A lone tryptophan and what surrounds it: worked questions on a designed binder

The target offers a binder one especially distinctive residue: its only tryptophan, a broad aromatic side chain on a strand. Around it lie greasy neighbours, a nearby acidic residue, and loops at the edges of the site. The target is a transcriptional regulator from Pseudomonadota, and the sequence shown may be one domain of it. The binder is a small protein of 85 residues.

Target sequence: MNTACIDRLRELAESITTLSLSHLQPATRAKLHRNDLSVNAYPTEFGGLVYVGSPPHRTPVETDLALIAGLSSNAGIEWLFFDAEGPVVDGLPVFDSEQSTP
Starting binder sequence: SRYEYLYIIIIPQEDDYVRLIIIPPRGSSIYASAFPIPLKELEKTLDEIIEEYKKEPGVKKIRVQYYDKNGREIGPAKEYVVENN

In silico complex, binder last:
Amino acid sequence: MNTACIDRLRELAESITTLSLSHLQPATRAKLHRNDLSVNAYPTEFGGLVYVGSPPHRTPVETDLALIAGLSSNAGIEWLFFDAEGPVVDGLPVFDSEQSTP
Amino acid sequence: SRYEYLYIIIIPQEDDYVRLIIIPPRGSSIYASAFPIPLKELEKTLDEIIEEYKKEPGVKKIRVQYYDKNGREIGPAKEYVVENN
């Protein structure tokens, strides 16, 4: 039987891209952590999942996130997974941590 | 949770569905994806997915986290350690 579950999932799949949390400003990272972003998000231990496609889609008010969301949506990507160890994408801004302490 | 975890994130949806989201470790052959599934099928589907991904090279741990509709975590994440024999 039962590989049909995986095949059905692939037929329904939505695309996700993983990228570095460093592409968000420290203030935006803090909003993600608190679940206080202007768009739907799901904080994780080292970052978070952000929805950028399909209704209820809207442009984020956070300008750094809005840039990435716009580029991602144009590429057909519906979800962004920001992670502290995610890949750094050439061409996107990179921000230092404001909350680092020695 | 990063390059050594496969994340499974479970988000409620309308009409008794959930969205099941798979974030593989870096460098694995598994693609990140999100799937809507009926809530009543979640337990069986999750068990099947976990057993399949335990077999994949490069997957050392699987972490399952449930969220509520407001994006808040429901309970602690469940972790499954995978040993390649």
């Amino acid at each position: 039987m039962n590989t049909a579950c995986i095949d059905r999932l692939r037929e329904l799949a939505e695309s996700i891209t993983t990228l570095s949390l460093s592409h968000l400003q420290p203030a935006t990272r803090a909003k993600l952590h608190r679940n206080d972003l202007s768009v739907n998000a799901y904080p994780t231990e080292f970052g978070g999942l952000v929805y950028v496609g399909s209704p209820p889609h809207r442009t984020p008010v956070e300008t750094d996130l809005a840039l990435i969301a716009g580029l991602s949506s144009n590429a057909g990507i519906e979800w962004l997974f920001f992670d502290a160890e995610g890949p750094v994408v050439d061409g996107l801004p990179v921000f230092d941590s404001e909350q680092s302490t020695p | 949770s990063r390059y050594e975890y496969l994340y499974i994130i479970i988000i409620p949806q309308e009409d008794d569905y959930v969205r099941l989201i798979i974030i593989p470790p870096r460098g694995s052959s598994i693609y990140a994806s999100a799937f809507p599934i009926p809530l009543k099928e979640l337990e069986k589907t999750l068990d099947e997915i976990i057993e399949e991904y335990k077999k994949e090279p490069g997957v050392k741990k699987i972490r399952v986290q449930y969220y509520d509709k407001n994006g808040r975590e429901i309970g602690p994440a469940k972790e499954y350690v995978v040993e390649n024999n």

Both the structures and the verdicts here are computed, not measured: a model predicts each complex, and its view of the interface decides how a change is judged.

The tryptophan is Trp79. In the starting model, binder residues Ile11, Arg19 and Ala34 all lie against it. Arg19 also forms a salt bridge with target Glu14, and the backbone of Ala34 pairs with that of Glu14. Farther out, binder Tyr67 meets target Tyr42 and Pro43, while binder Arg26 reaches the loop at target Glu85. Each step below alters the working design, and a variant replaces it only if predicted to bind better. Try to answer each question before reading on.

Is binding to the target diminished in the variant carrying Ala34 to Leu, Arg63 to Gln and Tyr67 to Trp?

Prediction: Yes, strongly diminished; the working design stays as it was. Ala34, on the third strand, lies against target Ile16 and Trp79. On the fourth strand, Arg63 forms a salt bridge with target Glu45, and Tyr67 hydrogen-bonds to the backbone of Pro43. The variant's pose is too uncertain to read new contacts. Gln63 has no charge with which to keep the salt bridge, but the three mutations cannot be separated.

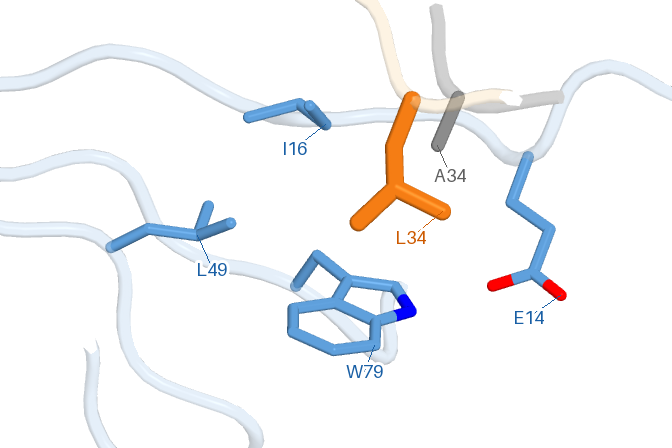
Close-up of Ala34 to Leu, with the old side chain gray, the new one orange, and target Glu14, Ile16, Leu49 and Trp79 blue. Dashes in these pictures mark polar contacts in a single prediction; the text follows the consensus of the predictions, so the two can differ.

Comment on whether Tyr7 to Leu, Ile21 to Leu and Gly71 to Lys together favour or disfavour binding to the target.

Prediction: They favour binding, and this variant becomes the working design. On the first strand, Leu7 keeps Tyr7's contact with target Phe81. On the second, residue 21 still meets Leu49 and now also Ile16 and Trp79. In a loop, Gly71's backbone hydrogen bond to Asn35 gives way to a Lys71 hydrogen bond to Asn40 and contact with Tyr42. Lysine probably helps by supplying a long side chain where glycine has none, though the gain belongs to the set.

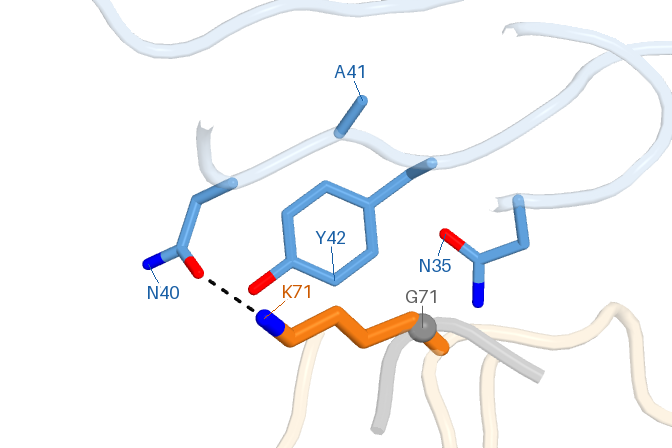
Close-up of Gly71 to Lys, with target Asn35, Asn40, Ala41 and Tyr42.

Should Arg26 to Gln be avoided?

Prediction: Not necessarily; it is about neutral, so the mutation is not carried forward. Arg26 sits in a loop, where its side chain hydrogen-bonds to the backbone of target Glu85 and rests against Pro87. Gln26 keeps only the Pro87 contact. The lost hydrogen bond therefore seems to matter little by itself.

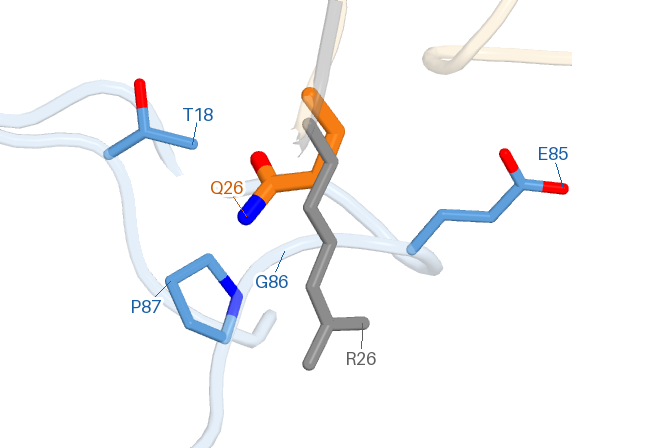
Close-up of Arg26 to Gln, with target Thr18, Glu85, Gly86 and Pro87.

Is binding to the target diminished in the Ile9 to Gly, Ala34 to Gln, Arg72 to Leu variant?

Prediction: Yes, by a large margin, and the working design is unchanged. Ile9, on the first strand, only grazes Leu49 and Phe81; Gly9 touches nothing lasting. Gln34 loses the backbone pairing with Glu14 and the contacts with Ile16 and Trp79. Leu72, in a loop, gains contact with target Arg34 and Asn35. The whole pose moves, and Arg19 loses both Glu14 and Trp79. Glutamine's polar side chain may suit the greasy surroundings of position 34 poorly, but the blame is shared.

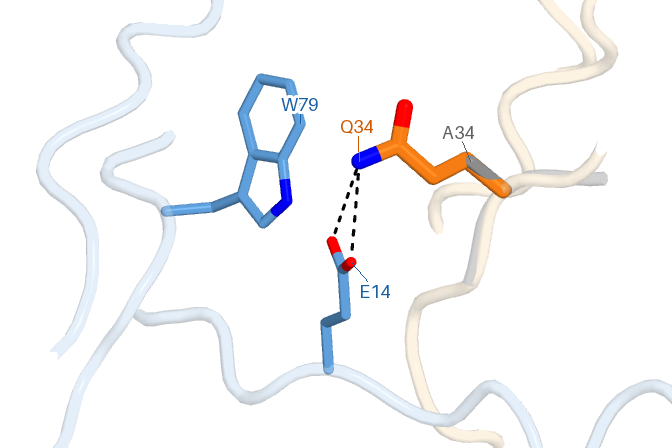
Close-up of Ala34 to Gln, the old binder laid onto the new pose, with target Glu14 and Trp79.

Comment on whether Tyr67 to Gly favours or disfavours binding to the target.

Prediction: It disfavours binding, so Tyr67 stays in the working design. The tyrosine lies against target Tyr42 and Pro43 and hydrogen-bonds to the backbone of Pro43. Gly67 makes no lasting contact, the pose shifts, and Lys71 loses its hydrogen bond to Asn40. This mutation is made alone, so the loss traces to it, probably because glycine has no side chain to replace the aromatic ring and hydroxyl.

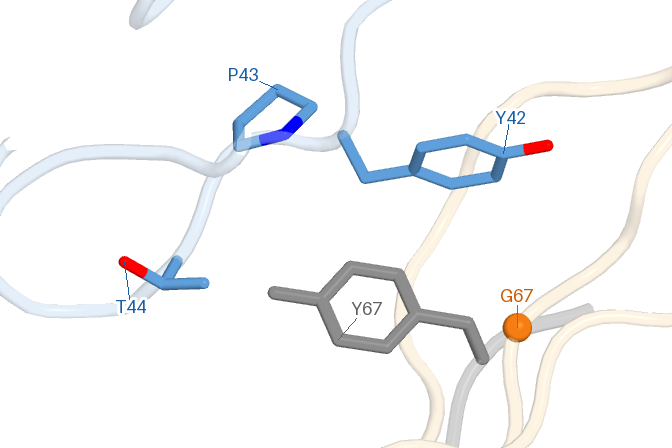
Close-up of Tyr67 to Gly, with target Tyr42, Pro43 and Thr44.

Should the combination of Ile8 to Leu, Ile23 to Val and Tyr67 to Phe be avoided?

Prediction: Yes, binding drops, and none of the three is kept. Residue 8, on the first strand, has no lasting target contact before or after. Val23, on the second strand, still meets Phe81. Phe67 still rests against Tyr42 and Pro43 but loses the hydrogen bond to Pro43's backbone, since phenylalanine lacks the hydroxyl. That loss may contribute, though this step cannot isolate it.

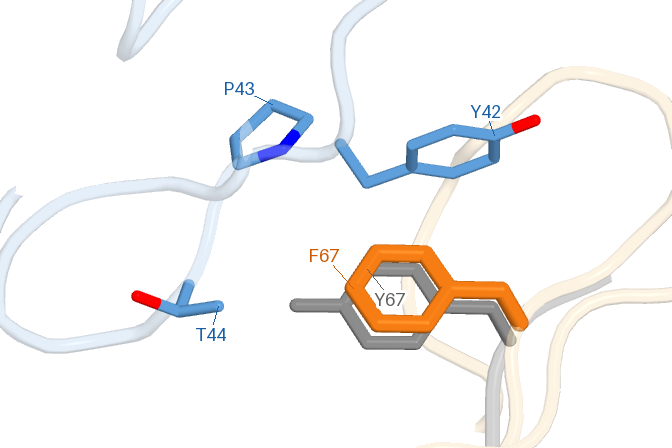
Close-up of Tyr67 to Phe, with target Tyr42, Pro43 and Thr44.

Is binding to the target diminished in the Ile11 to Tyr, Arg19 to Asn, Arg26 to Lys variant?

Prediction: Yes, greatly diminished; the working design stands. Ile11 lies against target Tyr42 and Trp79, Arg19 against Trp79 while bridging to Glu14, and Arg26 at the Glu85 loop. The new pose is not dependable enough to show what replaces these contacts. Asn19 is uncharged and cannot keep the salt bridge, but the share owed to each mutation is unknown.

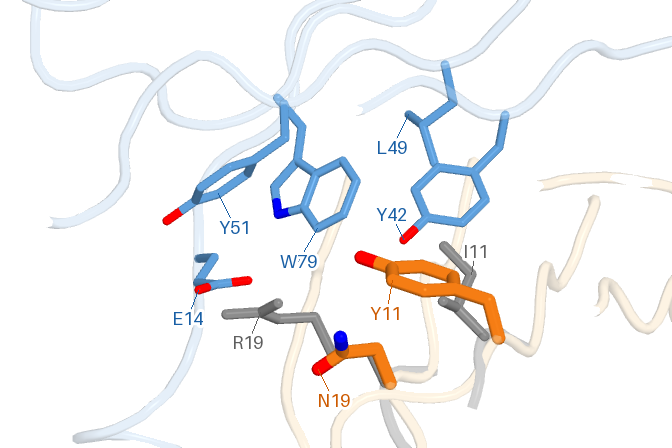
Close-up of Ile11 to Tyr and Arg19 to Asn, the variant laid onto the earlier design's pose, with target Glu14, Tyr42, Leu49, Tyr51 and Trp79.

Comment on whether Ala32 to Gly favours or disfavours binding to the target.

Prediction: It favours binding, and Gly32 joins the working design. Ala32 sits in the loop before the third strand, its small side chain against target Ile16. Gly32 gives up that contact, but its backbone now pairs with Ile16's backbone by a hydrogen bond. Glycine's lack of a side chain may make this pairing easier. The mutation is made alone, so the gain is its own.

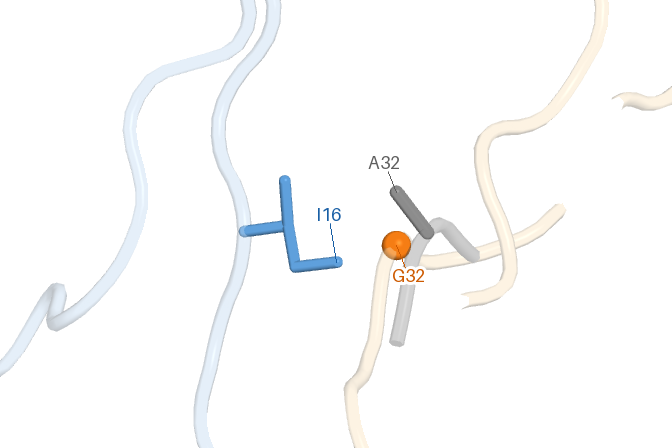
Close-up of Ala32 to Gly, with target Ile16.

Should Gly32 to Val, Ile37 to Met and Lys44 to Ala be avoided as a set?

Prediction: Yes, binding drops steeply, and the working design keeps Gly32. Val32 loses the backbone pairing with Ile16 and only skims Leu9, Leu12, Glu14 and Trp79. Met37, on the third strand, moves from a faint touch on Leu9 to contact with Cys5. Residue 44, on the helix, meets nothing lasting either way. The pose shifts, and Ile11 and Arg19 come away from Trp79. Valine's added bulk may be unwelcome at position 32, but it is not tested alone.

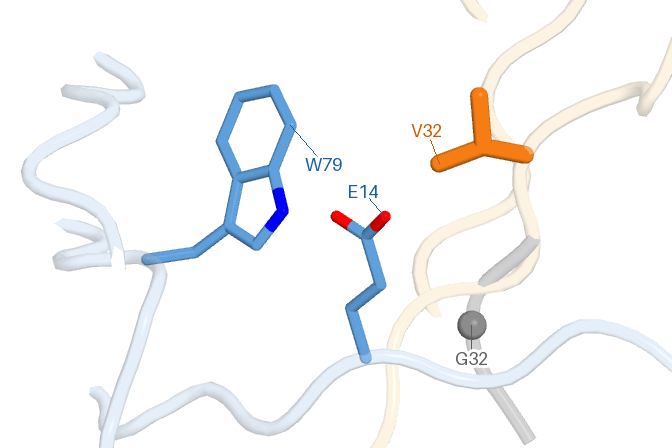
Close-up of Gly32 to Val, the old binder laid onto the new pose, with target Glu14 and Trp79.

Is binding to the target diminished in the Ser33 to Val variant?

Prediction: No, it is essentially undiminished, though not improved, so Ser33 remains. Residue 33 begins the third strand and brushes target Glu14 and Ile16. Val33 does the same and adds a light touch on Ala13. Such slight contacts are consistent with so little change.

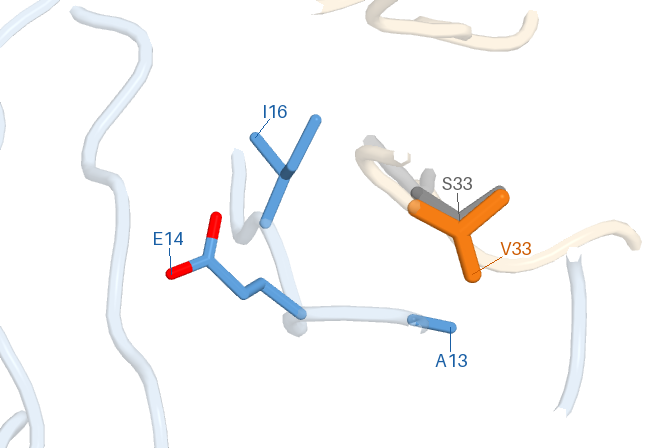
Close-up of Ser33 to Val, with target Ala13, Glu14 and Ile16.

Comment on whether Arg2 to Pro, Leu21 to Val and Glu48 to Asp together favour or disfavour binding to the target.

Prediction: They disfavour binding, and the working design is kept. Near the binder's start, Pro2 loses the backbone hydrogen bond to Glu85. Val21 keeps Leu49 but loses Ile16 and Trp79, plausibly because valine is smaller than leucine. Residue 48, on the helix, makes only faint contacts before and after. Gly32 also loses its pairing with Ile16, and no single mutation can be held responsible.

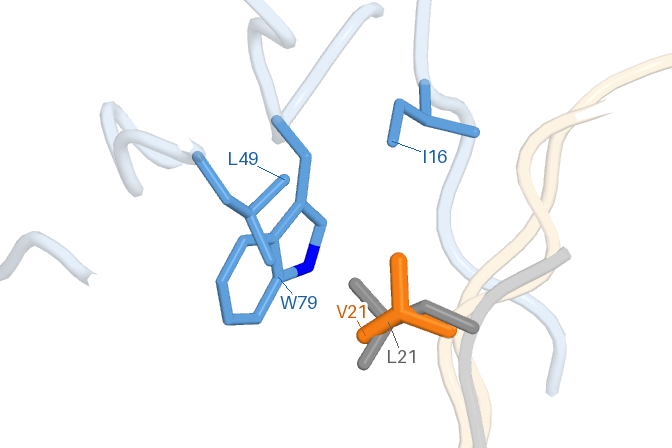
Close-up of Leu21 to Val, with target Ile16, Leu49 and Trp79.

Should Ile11 to Leu, Arg19 to Gln and Phe35 to Met be avoided together?

Prediction: Not necessarily; the set is about neutral, and the working design does not change. Leu11 keeps Ile11's contacts with Tyr42 and Trp79. Gln19 loses the salt bridge and merely grazes Glu14 and Trp79. Met35, on the third strand, keeps Leu9 and Ala13 but not Arg10. Leucine and methionine preserve greasy character, which may be why they are tolerated, although small effects could be cancelling out.

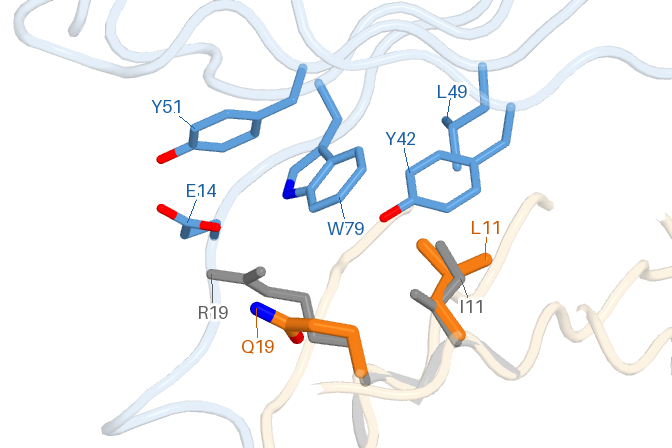
Close-up of Ile11 to Leu and Arg19 to Gln, with target Glu14, Tyr42, Leu49, Tyr51 and Trp79.

Is binding to the target diminished in the Arg19 to Lys, Leu21 to Phe, Glu73 to Ala variant?

Prediction: No, it is roughly undiminished, but with no gain the working design stays. Lys19 is also positively charged and keeps the salt bridge with Glu14, though not the contact with Trp79. Phe21 still meets Ile16, Leu49 and Trp79. Ala73, in a loop, gives up only faint touches on Pro43, Thr44 and Glu45. Gly32's pairing with Ile16 disappears too, without a visible penalty in this combination.

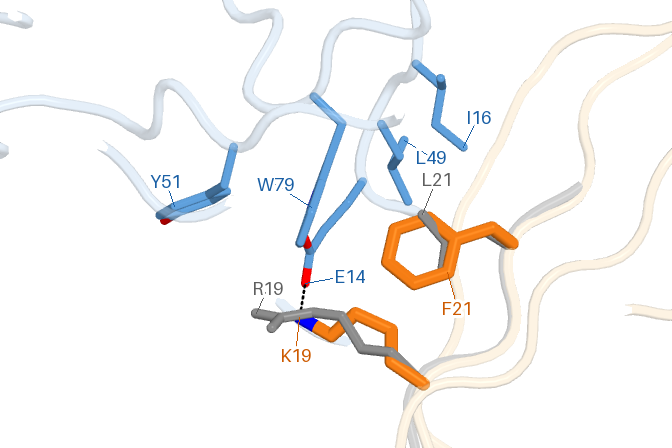
Close-up of Leu21 to Phe and Arg19 to Lys, with target Glu14, Ile16, Leu49, Tyr51 and Trp79.

Comment on whether Lys44 to Gly favours or disfavours binding to the target.

Prediction: It does neither, and Lys44 is retained. This helix position has no lasting target contact with either residue, which fits the flat result. Nearby, binder Glu48 gains a hydrogen bond to the backbone of target Met1, with no clear benefit.

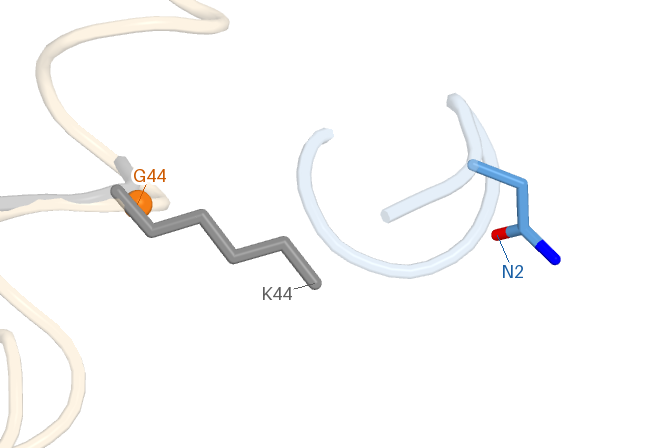
Close-up of Lys44 to Gly, with target Asn2.

Should Leu21 to Gln, Arg26 to Asp and Ala34 to Lys be avoided in combination?

Prediction: Yes, binding falls sharply, and the working design is untouched. The set replaces Leu21 among Ile16, Leu49 and Trp79, Arg26 at the Glu85 loop, and Ala34 beside Ile16 and Trp79. The resulting pose is too doubtful to give new contacts. Gln21 and Lys34 would bring polarity or charge to greasy surroundings, a likely but unseparated cause.

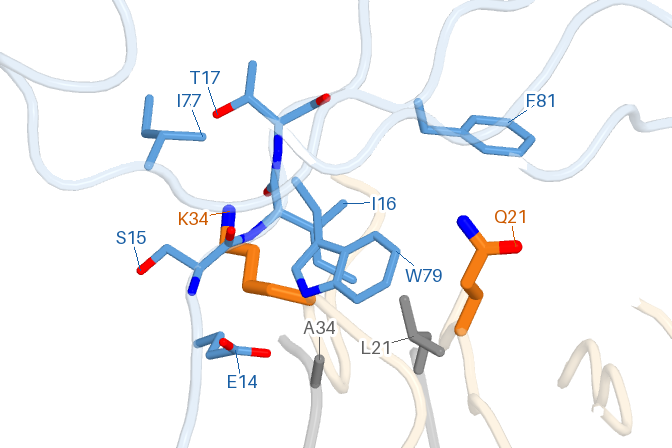
Close-up of Ala34 to Lys and Leu21 to Gln, the variant laid onto the earlier design's pose, with target Glu14, Ser15, Ile16, Thr17, Ile77, Trp79 and Phe81.

Is binding to the target diminished in the Tyr3 to Lys, Arg19 to Gln, Ala34 to Tyr variant?

Prediction: Yes, heavily, so the working design holds. Residue 3 touches Glu85 only faintly before and after. Gln19 loses its hold on Glu14 and Trp79. Tyr34, however, keeps the backbone pairing with Glu14, rests against Glu14, Ser15, Ile16 and Trp79, and adds a hydrogen bond to Glu78. The contacts therefore do not explain so large a fall: more contact does not guarantee a better prediction.

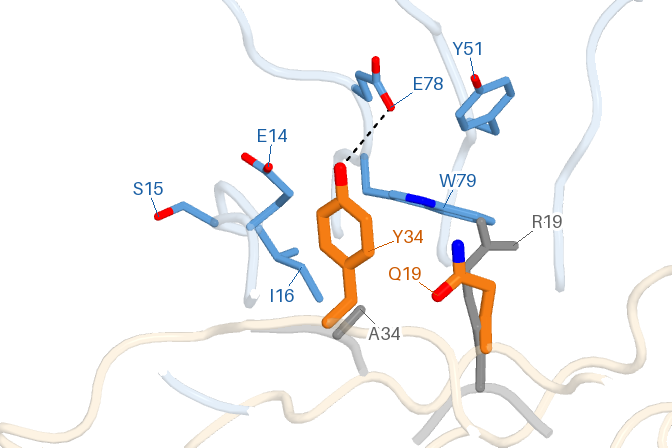
Close-up of Ala34 to Tyr and Arg19 to Gln, with target Glu14, Ser15, Ile16, Tyr51, Glu78 and Trp79.

Comment on whether Ile23 to Asn favours or disfavours binding to the target.

Prediction: It strongly disfavours binding, and Ile23 stays. On the second strand, Ile23 lies against target Ile16 and Phe81; Asn23 keeps only Phe81. Since nothing else is mutated, the large loss belongs to this position. The likely reason is that asparagine is polar where the neighbours are greasy.

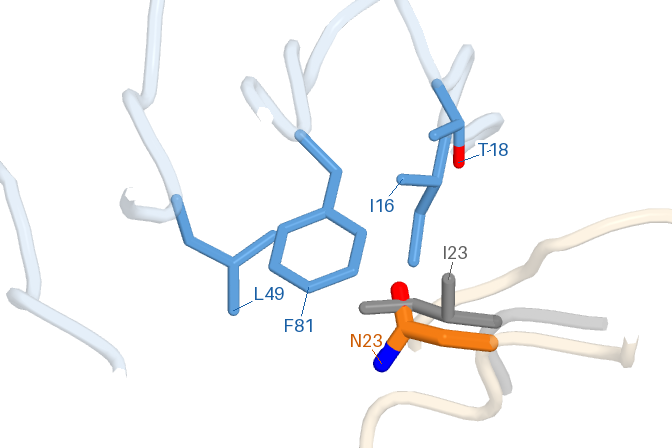
Close-up of Ile23 to Asn, with target Ile16, Thr18, Leu49 and Phe81.

Should Arg19 to Ile, Ser33 to Trp and Ala34 to Leu be avoided together?

Prediction: Yes, binding drops by a wide margin, and the working design is unchanged. Ile19 has no charge to bridge to Glu14 and only skims Trp79. Trp33 rests against Ala13. Leu34 keeps every main contact of Ala34, so its own contacts do not reveal a fault. Ile11 and Leu21 also come away from Trp79, but the cause cannot be assigned to one mutation.

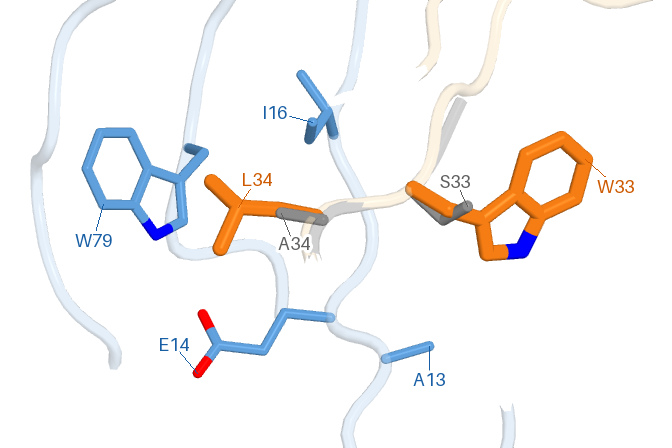
Close-up of Ala34 to Leu and Ser33 to Trp, with target Ala13, Glu14, Ile16 and Trp79.

The best design overall is thus the start with Tyr7 to Leu, Ile21 to Leu, Ala32 to Gly and Gly71 to Lys. It is predicted to bind far better than the start; whether it binds in reality is unknown.

Final binder sequence: SRYEYLLIIIIPQEDDYVRLLIIPPRGSSIYGSAFPIPLKELEKTLDEIIEEYKKEPGVKKIRVQYYDKNKREIGPAKEYVVENN

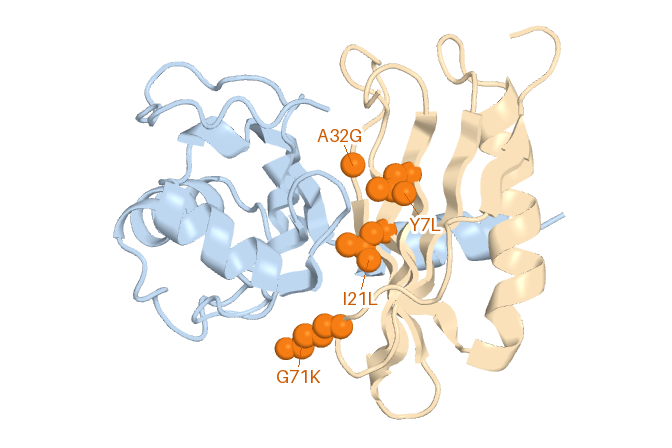
The whole final complex, target pale blue and binder pale orange, with side chains that differ from the start as orange spheres.

What does this target want from a binder? The predictions favour greasy side chains on the first two strands, facing Ile16, Leu49, Trp79 and Phe81. Ile23 has the clearest support, since asparagine alone is costly there. Position 21 suits leucine, and phenylalanine appears tolerable. At position 11, leucine seems an acceptable stand-in for isoleucine.

Position 34 is best left as alanine: leucine, glutamine, lysine and tyrosine all accompany large predicted losses, though always alongside other mutations. Glycine is favoured at position 32, and valine there is suspect. Tyr67 should stay; glycine is worse by itself, and phenylalanine is part of a weaker set. Lys71 is a promising partner for Asn40 and Tyr42, but it arrives with two other changes.

Arg19 can bridge to Glu14, yet lysine or glutamine can be tolerated in some combinations. Arg26 also has some latitude, since glutamine alone is neutral. Above all, the predictions advise against polar groups in the greasy centre, and against judging a mutation merely by how many contacts it adds.